# Exploring a minibinder interface on an ArsR-type domain

The surface this binder covers combines a helical face, two strands joined by an arginine-bearing loop, and a stretch near the C-terminus. It belongs to an HTH arsR-type domain-containing protein from Anaerolinea thermolimosa.

Target sequence: MITFMDANISSEPVAISTLSVFFDAIGQPTRLKILLTIGKGEACVCHLESRLGIRQAVISQHLMVLRDIQLVEAERSGRNIFYHLTHPEIIEPIIRLGEILGIPAEELLSLSQKPYPGCPCPQCNPSENPLLSCARKPSEPNHTHSS

Starting minibinder, 94 residues: NEVYTLEQGKRQMEIAVEEARWALEAKKNPEVSEEDVQAAFRNAFYQNMSIAADKEVPKEVRKYIVRKLKELLKKQKDFEGYEEIEEELDELEQ

Predicted structure:
């Protein structure tokens, strides 16, 4: 009598799939930049927008991907929402991979350095008036691309 | 750059709902300053209104975001700045 059947004939191992999802997510250049800019600390969307020169809508899209696979989390600190890596220890392996590929560690680590000149975020400009910081009104142009 | 999708707009509005919920609960907590409550309220709206103002975001998505923000705003009538946000949303709807 046969009571147990293993039918795992076409499934990939869970470990490979997990790692594949991770590399797919950070293989996109903008998501890699976001991850490295957050680094072992934290960053608000305003900081990401300012540091990377990327429109807020684009930051939003990539943060959704990173949140979906639980690489980043949002956390409130007072009036601000900051993003941090759920596993900040992944930074060192990424730096190590960069070094193997000939990229100086300093270059990758510089993305997370603060303050960033001219950034209005609360960490780079802590004395700024809240009305003039990251929560600007949408009727104010983001010095826009009307053309 | 990827085109901003309606599904991404829906996901972004789920975040806005969570932020607005936090602000409503924080209003009841005496350990949270009124300034922080008001800033959280503004953050729930202005960040997403910035996406709704972005002409590179498809019109369908921008309209969805404005509609959802208006629905959310109706639950926030007690917050300072309600009428200004309502005005801005009406302008974005154009």
């Amino acid at each position: 009598m046969i009571t147990f059947m293993d039918a795992n004939i076409s499934s990939e191992p869970v470990a490979i799939s997990t790692l594949s999802v991770f590399f797919d997510a950070i293989g996109q250049p903008t998501r890699l930049k976001i991850l490295l800019t957050i680094g072992k600390g934290e960053a608000c969307v305003c900081h990401l927008e300012s540091r990377l020169g990327i429109r807020q809508a684009v930051i939003s899209q990539h943060l959704m991907v990173l949140r979906d696979i639980q690489l980043v989390e949002a956390e409130r600190s007072g009036r601000n929402i900051f993003y941090h890596l759920t596993h900040p220890e992944i930074i060192e392996p990424i730096i190590r991979l960069g070094e193997i590929l000939g990229i100086p560690a300093e270059e990758l680590l510089s993305l997370s350095q603060k303050p960033y000149p001219g950034c209005p975020c609360p960490q780079c400009n802590p004395s700024e008036n809240p009305l003039l910081s990251c929560a600007r009104k949408p009727s104010e142009p983001n010095h826009t691309h009307s053309s | 750059n990827e085109v901003y999708t309606l599904e991404q707009g829906k996901r972004q509005m789920e975040i806005a709902v969570e932020e607005a919920r936090w602000a409503l609960e924080a209003k009841k907590n005496p350990e949270v300053s009124e300034e922080d409550v008001q800033a959280a309220f503004r953050n729930a709206f202005y960040q997403n209104m910035s996406i709704a103002a972005d002409k590179e975001v498809p019109k369908e998505v921008r309209k969805y975001i404005v509609r959802k923000l208006k629905e959310l705003l109706k639950k926030q009538k007690d917050f300072e700045g309600y009428e200004e946000i309502e005005e801005e949303l009406d302008e974005l709807e154009q």

Every structure and every effect on binding here is computed, not measured. Each variant makes one change to the parent, the best design up to that point, and is compared with it.

## The target's helical face

Can you tell whether I51->Y compromises predicted binding?

Result: Yes, severely. I51, in the binder's second helix, packs against target A57. With tyrosine there is no reliable bound pose, perhaps because the ring is too bulky for so close a fit. The starting design remains the parent.

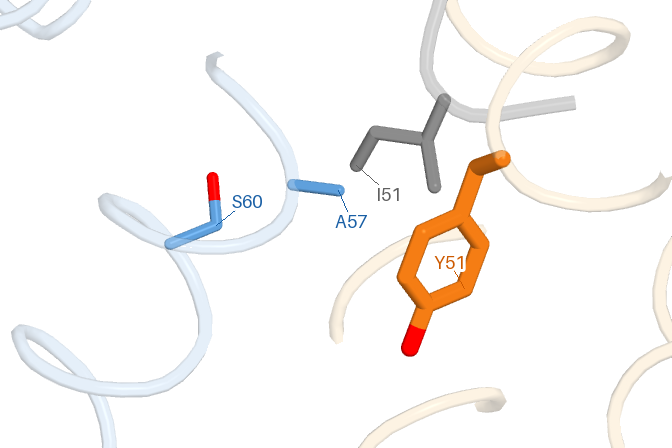
I51->Y beside target A57 and S60, with the old side chain gray, the new one orange and target residues blue. The close-ups each come from a single predicted structure, whose polar contacts are dashed; the text follows the consensus of the predictions, so the two can differ.

Does predicted binding survive Q8->W intact?

Result: No, it weakens sharply, so Q8 stays. From the binder's first helix, Q8 hydrogen-bonds to target Q61 and rests against Q61 and M64. The variant cannot be placed with confidence. A large, rigid indole probably suits this site less than a slim, polar amide.

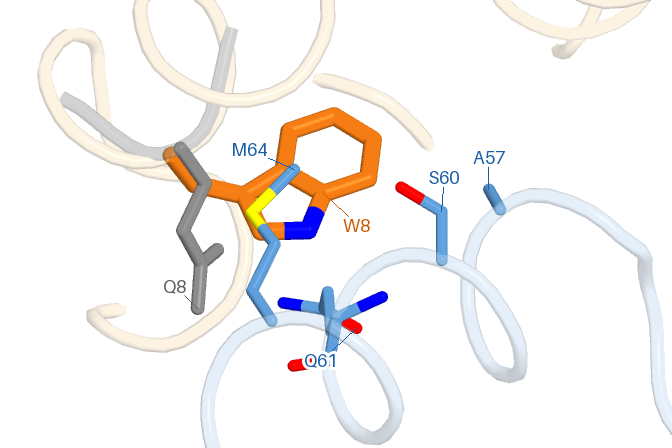
Q8->W, laid onto the parent's pose, with target A57, S60, Q61 and M64.

## Around the target's strands and their connecting loop

What is the expected binding outcome of I15->M?

Result: Probably improved binding, and this variant becomes the parent. I15, in the first helix, only grazes target R67, while methionine also brushes Y83. Elsewhere, binder N43 gains a hydrogen bond to target N80, binder E88 meets target K137, and binder E35 stops packing on target R79. The flexible side chain may help the binder settle, though its own light contacts explain little.

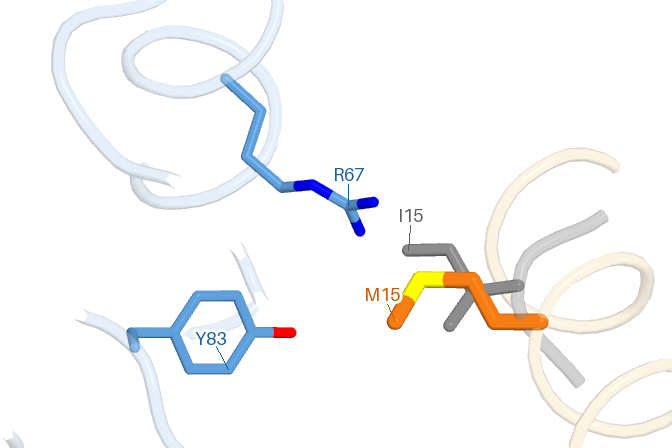
I15->M with target R67 and Y83.

Is E19->P predicted to compromise binding?

Result: Yes, badly, and the parent is unchanged. E19, in the first helix, forms a salt bridge with target R76 and lies against I81. Proline leaves no dependable pose. It removes the charge and lacks the backbone NH that a helix needs, and either could contribute.

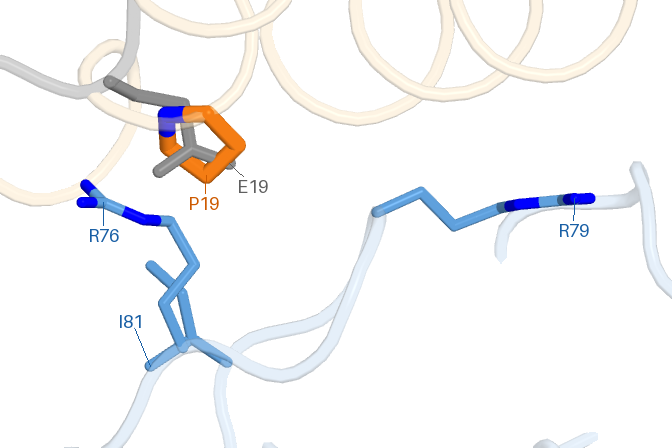
E19->P with target R76, R79 and I81.

Does binding come through A23->L intact in the model?

Result: Yes, and it improves, so L23 joins M15 in the parent. Neither residue at this first-helix position touches the target consistently. Binder D36 and D54 gain packing on target G78 and A57, respectively, while binder E19 leaves target I81 and binder N43 loses its bond to target N80. The benefit is presumably indirect, perhaps through packing within the binder.

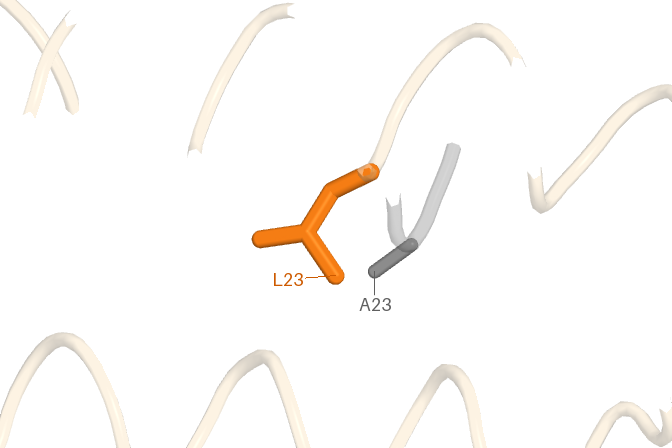
A23->L, with no target residue close enough to be drawn.

What should we expect for binding after A39->I?

Result: Probably stronger binding, and I39 is carried forward. In the second helix, A39 packs on target R79. Isoleucine instead meets target L132, a natural hydrophobic partner, and the pose shifts. Binder M15 now packs on target I81 and binder E19 on target R79, while E19 and binder W22 give up their contacts with target R76. The new fit apparently outweighs bringing binder R11 near the like charge of target R67.

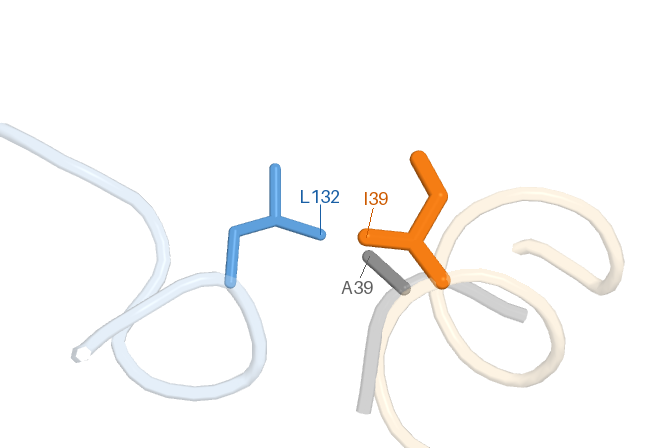
A39->I with target L132, the old binder laid onto the new pose.

## The binder's second helix and N-terminal loop

Can you tell whether M49->K compromises predicted binding?

Result: Yes, it does, so M49 stays. In the parent, this second-helix methionine has no persistent target contact. Lysine forms a salt bridge with target E140, but the pose shifts: binder E19 and W22 return to target R76, and binder M15 leaves target I81. A new salt bridge need not make up for a rearranged interface.

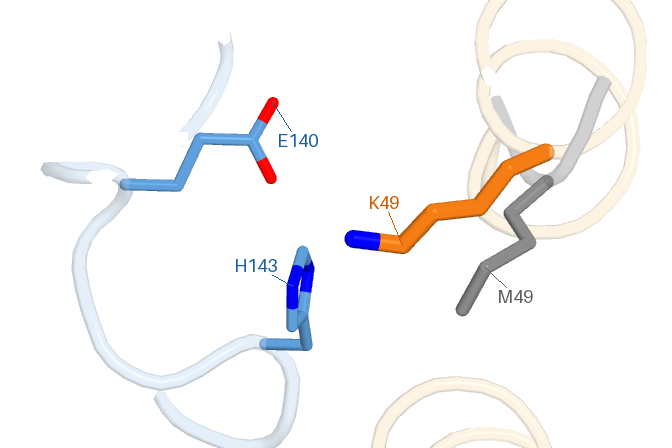
M49->K with target E140 and H143.

Does predicted binding survive E2->Y intact?

Result: No, it weakens, and E2 is retained. In the binder's N-terminal loop, the backbone of E2 hydrogen-bonds to target Q61, which tyrosine merely skims. Binder Q8 also loses its bond to Q61, and binder E56 its packing on target R55. A side chain can evidently disturb a contact made by the backbone.

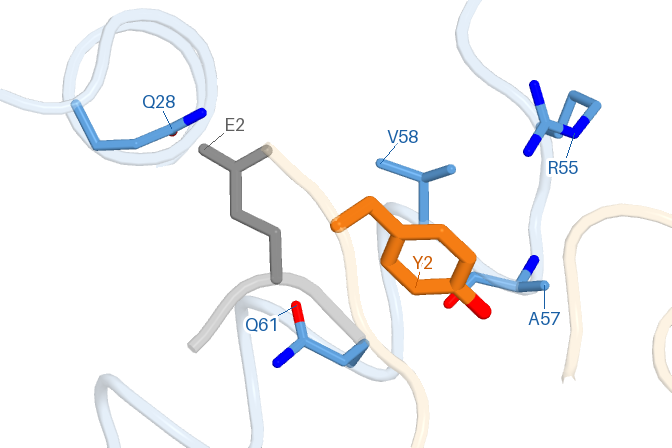
E2->Y with target Q28, R55, A57, V58 and Q61.

What is the expected binding outcome of I51->S?

Result: Probably much weaker binding, so I51 stays. Small, polar serine replaces the side chain that covers target A57, and no trustworthy pose emerges. Taken with the tyrosine variant, this suggests that the position needs a nonpolar side chain of about isoleucine's size.

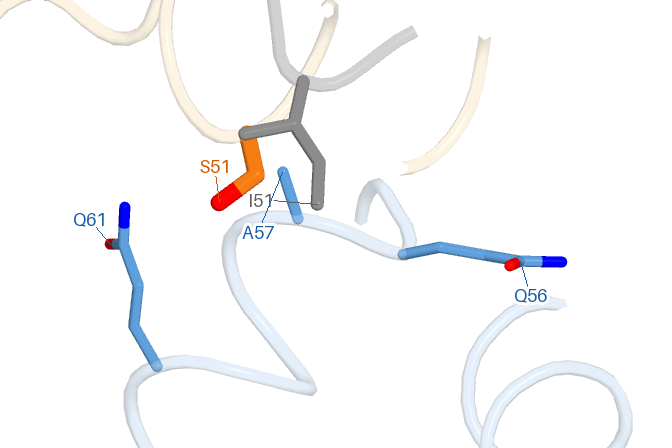
I51->S with target Q56, A57 and Q61.

Is M49->Q predicted to compromise binding?

Result: Yes, binding suffers, and the parent stands. Like methionine, glutamine has no lasting contact with the target, yet the pose shifts with the same gains and losses elsewhere as for lysine. Positive charge alone therefore cannot account for both results. Methionine's nonpolar character may support the parent's pose indirectly.

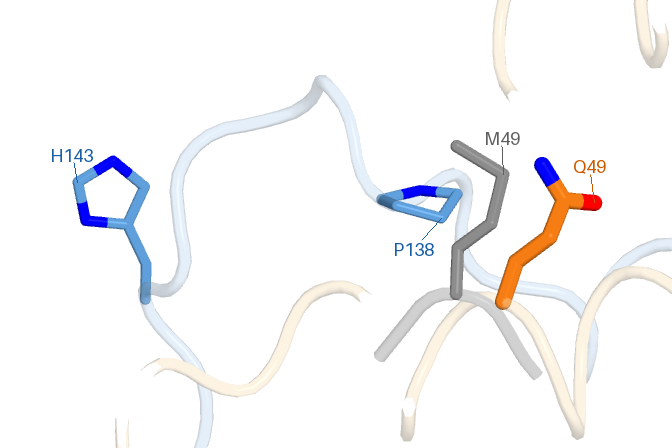
M49->Q with target P138 and H143.

Does binding come through Y4->F intact in the model?

Result: Yes, it is about the same, and the parent keeps Y4. Both rings pack against target A57 and Q61 from the N-terminal loop, so the hydroxyl seems dispensable. Binder Q8 loses its hydrogen bond to target Q61 here with no evident cost.

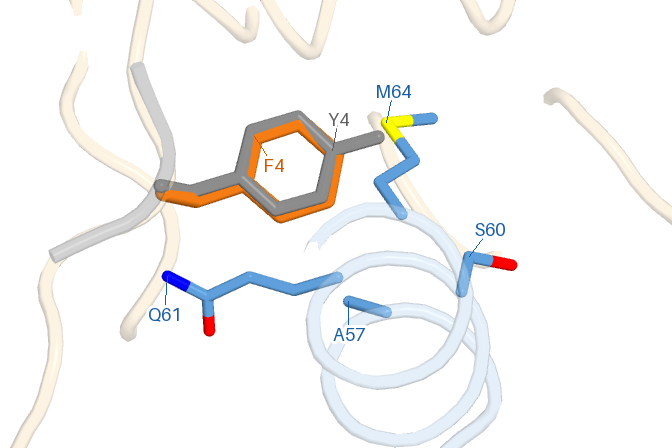
Y4->F with target A57, S60, Q61 and M64.

## Along both interface helices of the binder

What should we expect for binding after I39->V?

Result: Probably unchanged binding, so I39 remains. Valine is one carbon shorter but still packs against target L132. Either branched hydrophobic side chain appears sufficient to reach this partner.

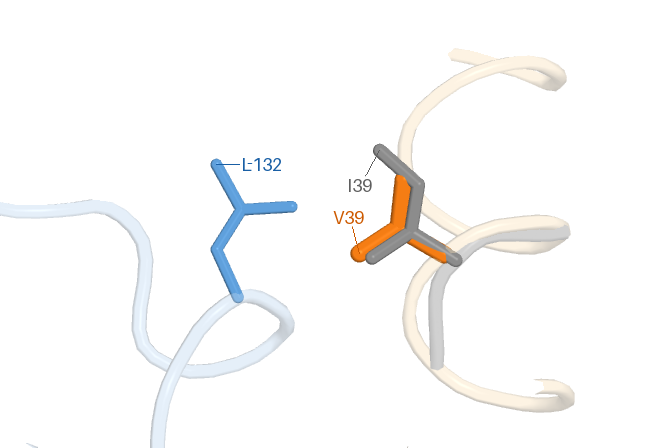
I39->V with target L132.

Can you tell whether W22->K compromises predicted binding?

Result: Yes, binding is diminished, and W22 stays. From the first helix, the parent's tryptophan lies across target G78, R79 and L131, whereas lysine only just reaches R76. The pose shifts, separating binder M15 from target I81 and binder E19 from target R79, although binder Q12 and M15 gain contact with target M64. A thin, positive side chain is probably a poor substitute for a broad ring among arginines.

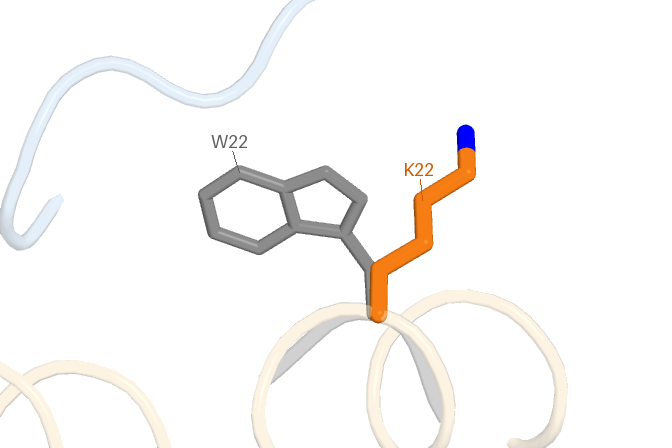
W22->K, the old binder laid onto the new pose, with no target residue close enough to be drawn.

Does predicted binding survive Q8->I intact?

Result: No, it falls steeply, and Q8 is kept. Isoleucine still packs on target Q61 and M64, but its side chain cannot hydrogen-bond, and the backbone of binder V3 loses its bond to Q61 too. Since Y4->F tolerates losing the Q8 bond, the likelier cause is wider disruption around Q61, which could also explain Q8->W.

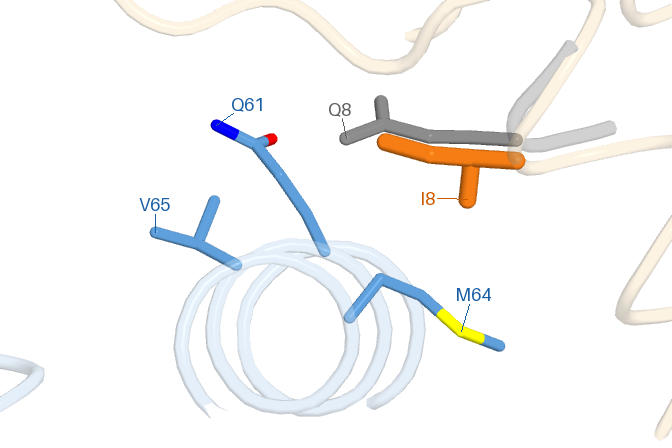
Q8->I with target Q61, M64 and V65.

What is the expected binding outcome of A53->E?

Result: Probably little difference, and the parent keeps A53. This second-helix alanine makes no regular contact with the target, and glutamate only grazes target S139. The added charge seems to find neither a useful partner nor a conflict.

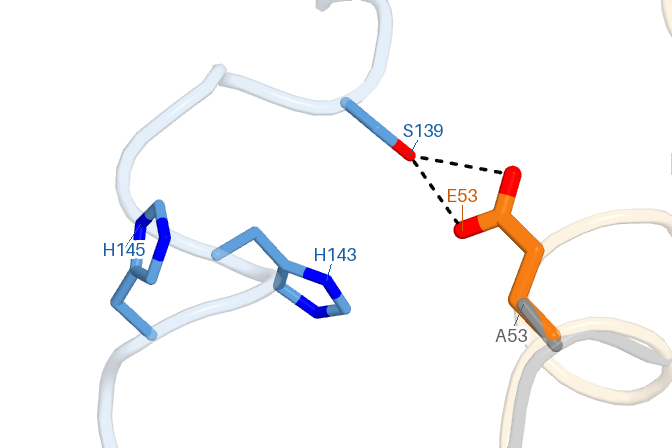
A53->E with target S139, H143 and H145.

Is E19->W predicted to compromise binding?

Result: Yes, greatly, so E19 stays. In this parent, E19 packs on target R79 and forms a salt bridge with it. Tryptophan touches target R79, N80 and I81 but cannot pair charges. The pose shifts, with binder D36 taking over the bridge to R79, binder M15 leaving target I81 and binder W22 leaving target L131. As with proline, the lost charge and an awkward shape may both matter.

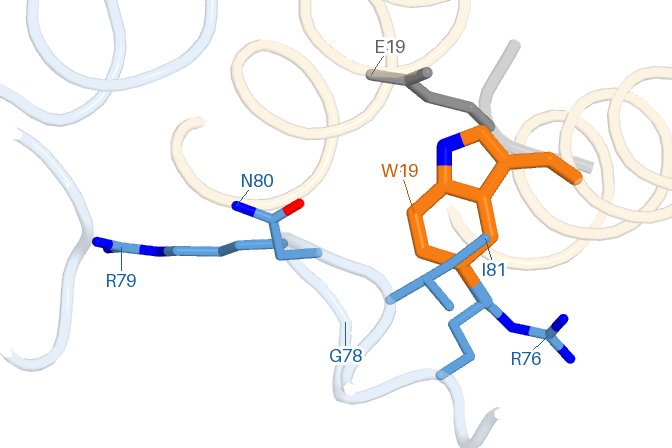
E19->W with target R76, G78, R79, N80 and I81.

## The whole interface

The best design carries I15->M, A23->L and A39->I. It is predicted to bind far better than the starting design, and its interface is modelled with confidence.

Final sequence: NEVYTLEQGKRQMEMAVEEARWLLEAKKNPEVSEEDVQIAFRNAFYQNMSIAADKEVPKEVRKYIVRKLKELLKKQKDFEGYEEIEEELDELEQ

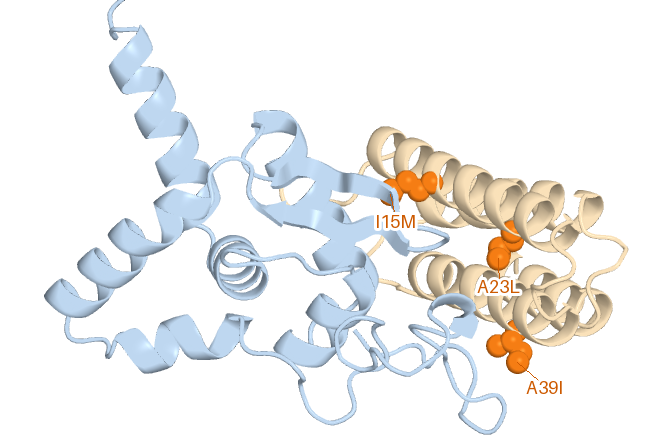
The final complex, with the target pale blue, the binder pale orange and the side chains that differ from the start as orange spheres.

On the helical face, the predictions favor a mid-sized hydrophobe at binder position 51 against target A57. Around target Q61 they favor glutamine at binder position 8, an aromatic ring at 4, and preserved backbone bonds from E2 and V3. Binder R11 pairs with target D68, and binder D54 and E56 with target R55, though no variant changes these residues.

Toward the strands and the C-terminal stretch, the predictions favor binder M15 on target I81, acidic E19 beside target R79, the broad ring of W22 across target G78, R79 and L131, and isoleucine or valine at binder position 39 against target L132. Binder L23 and M49 are also preferred, despite lacking steady target contacts.

In the binder, the predictions argue against tyrosine or serine at 51, tryptophan or isoleucine at 8, proline or tryptophan at 19, tyrosine at 2, lysine at 22 and the polar replacements tried at 49. They favor keeping the whole pose well seated over gaining an isolated contact.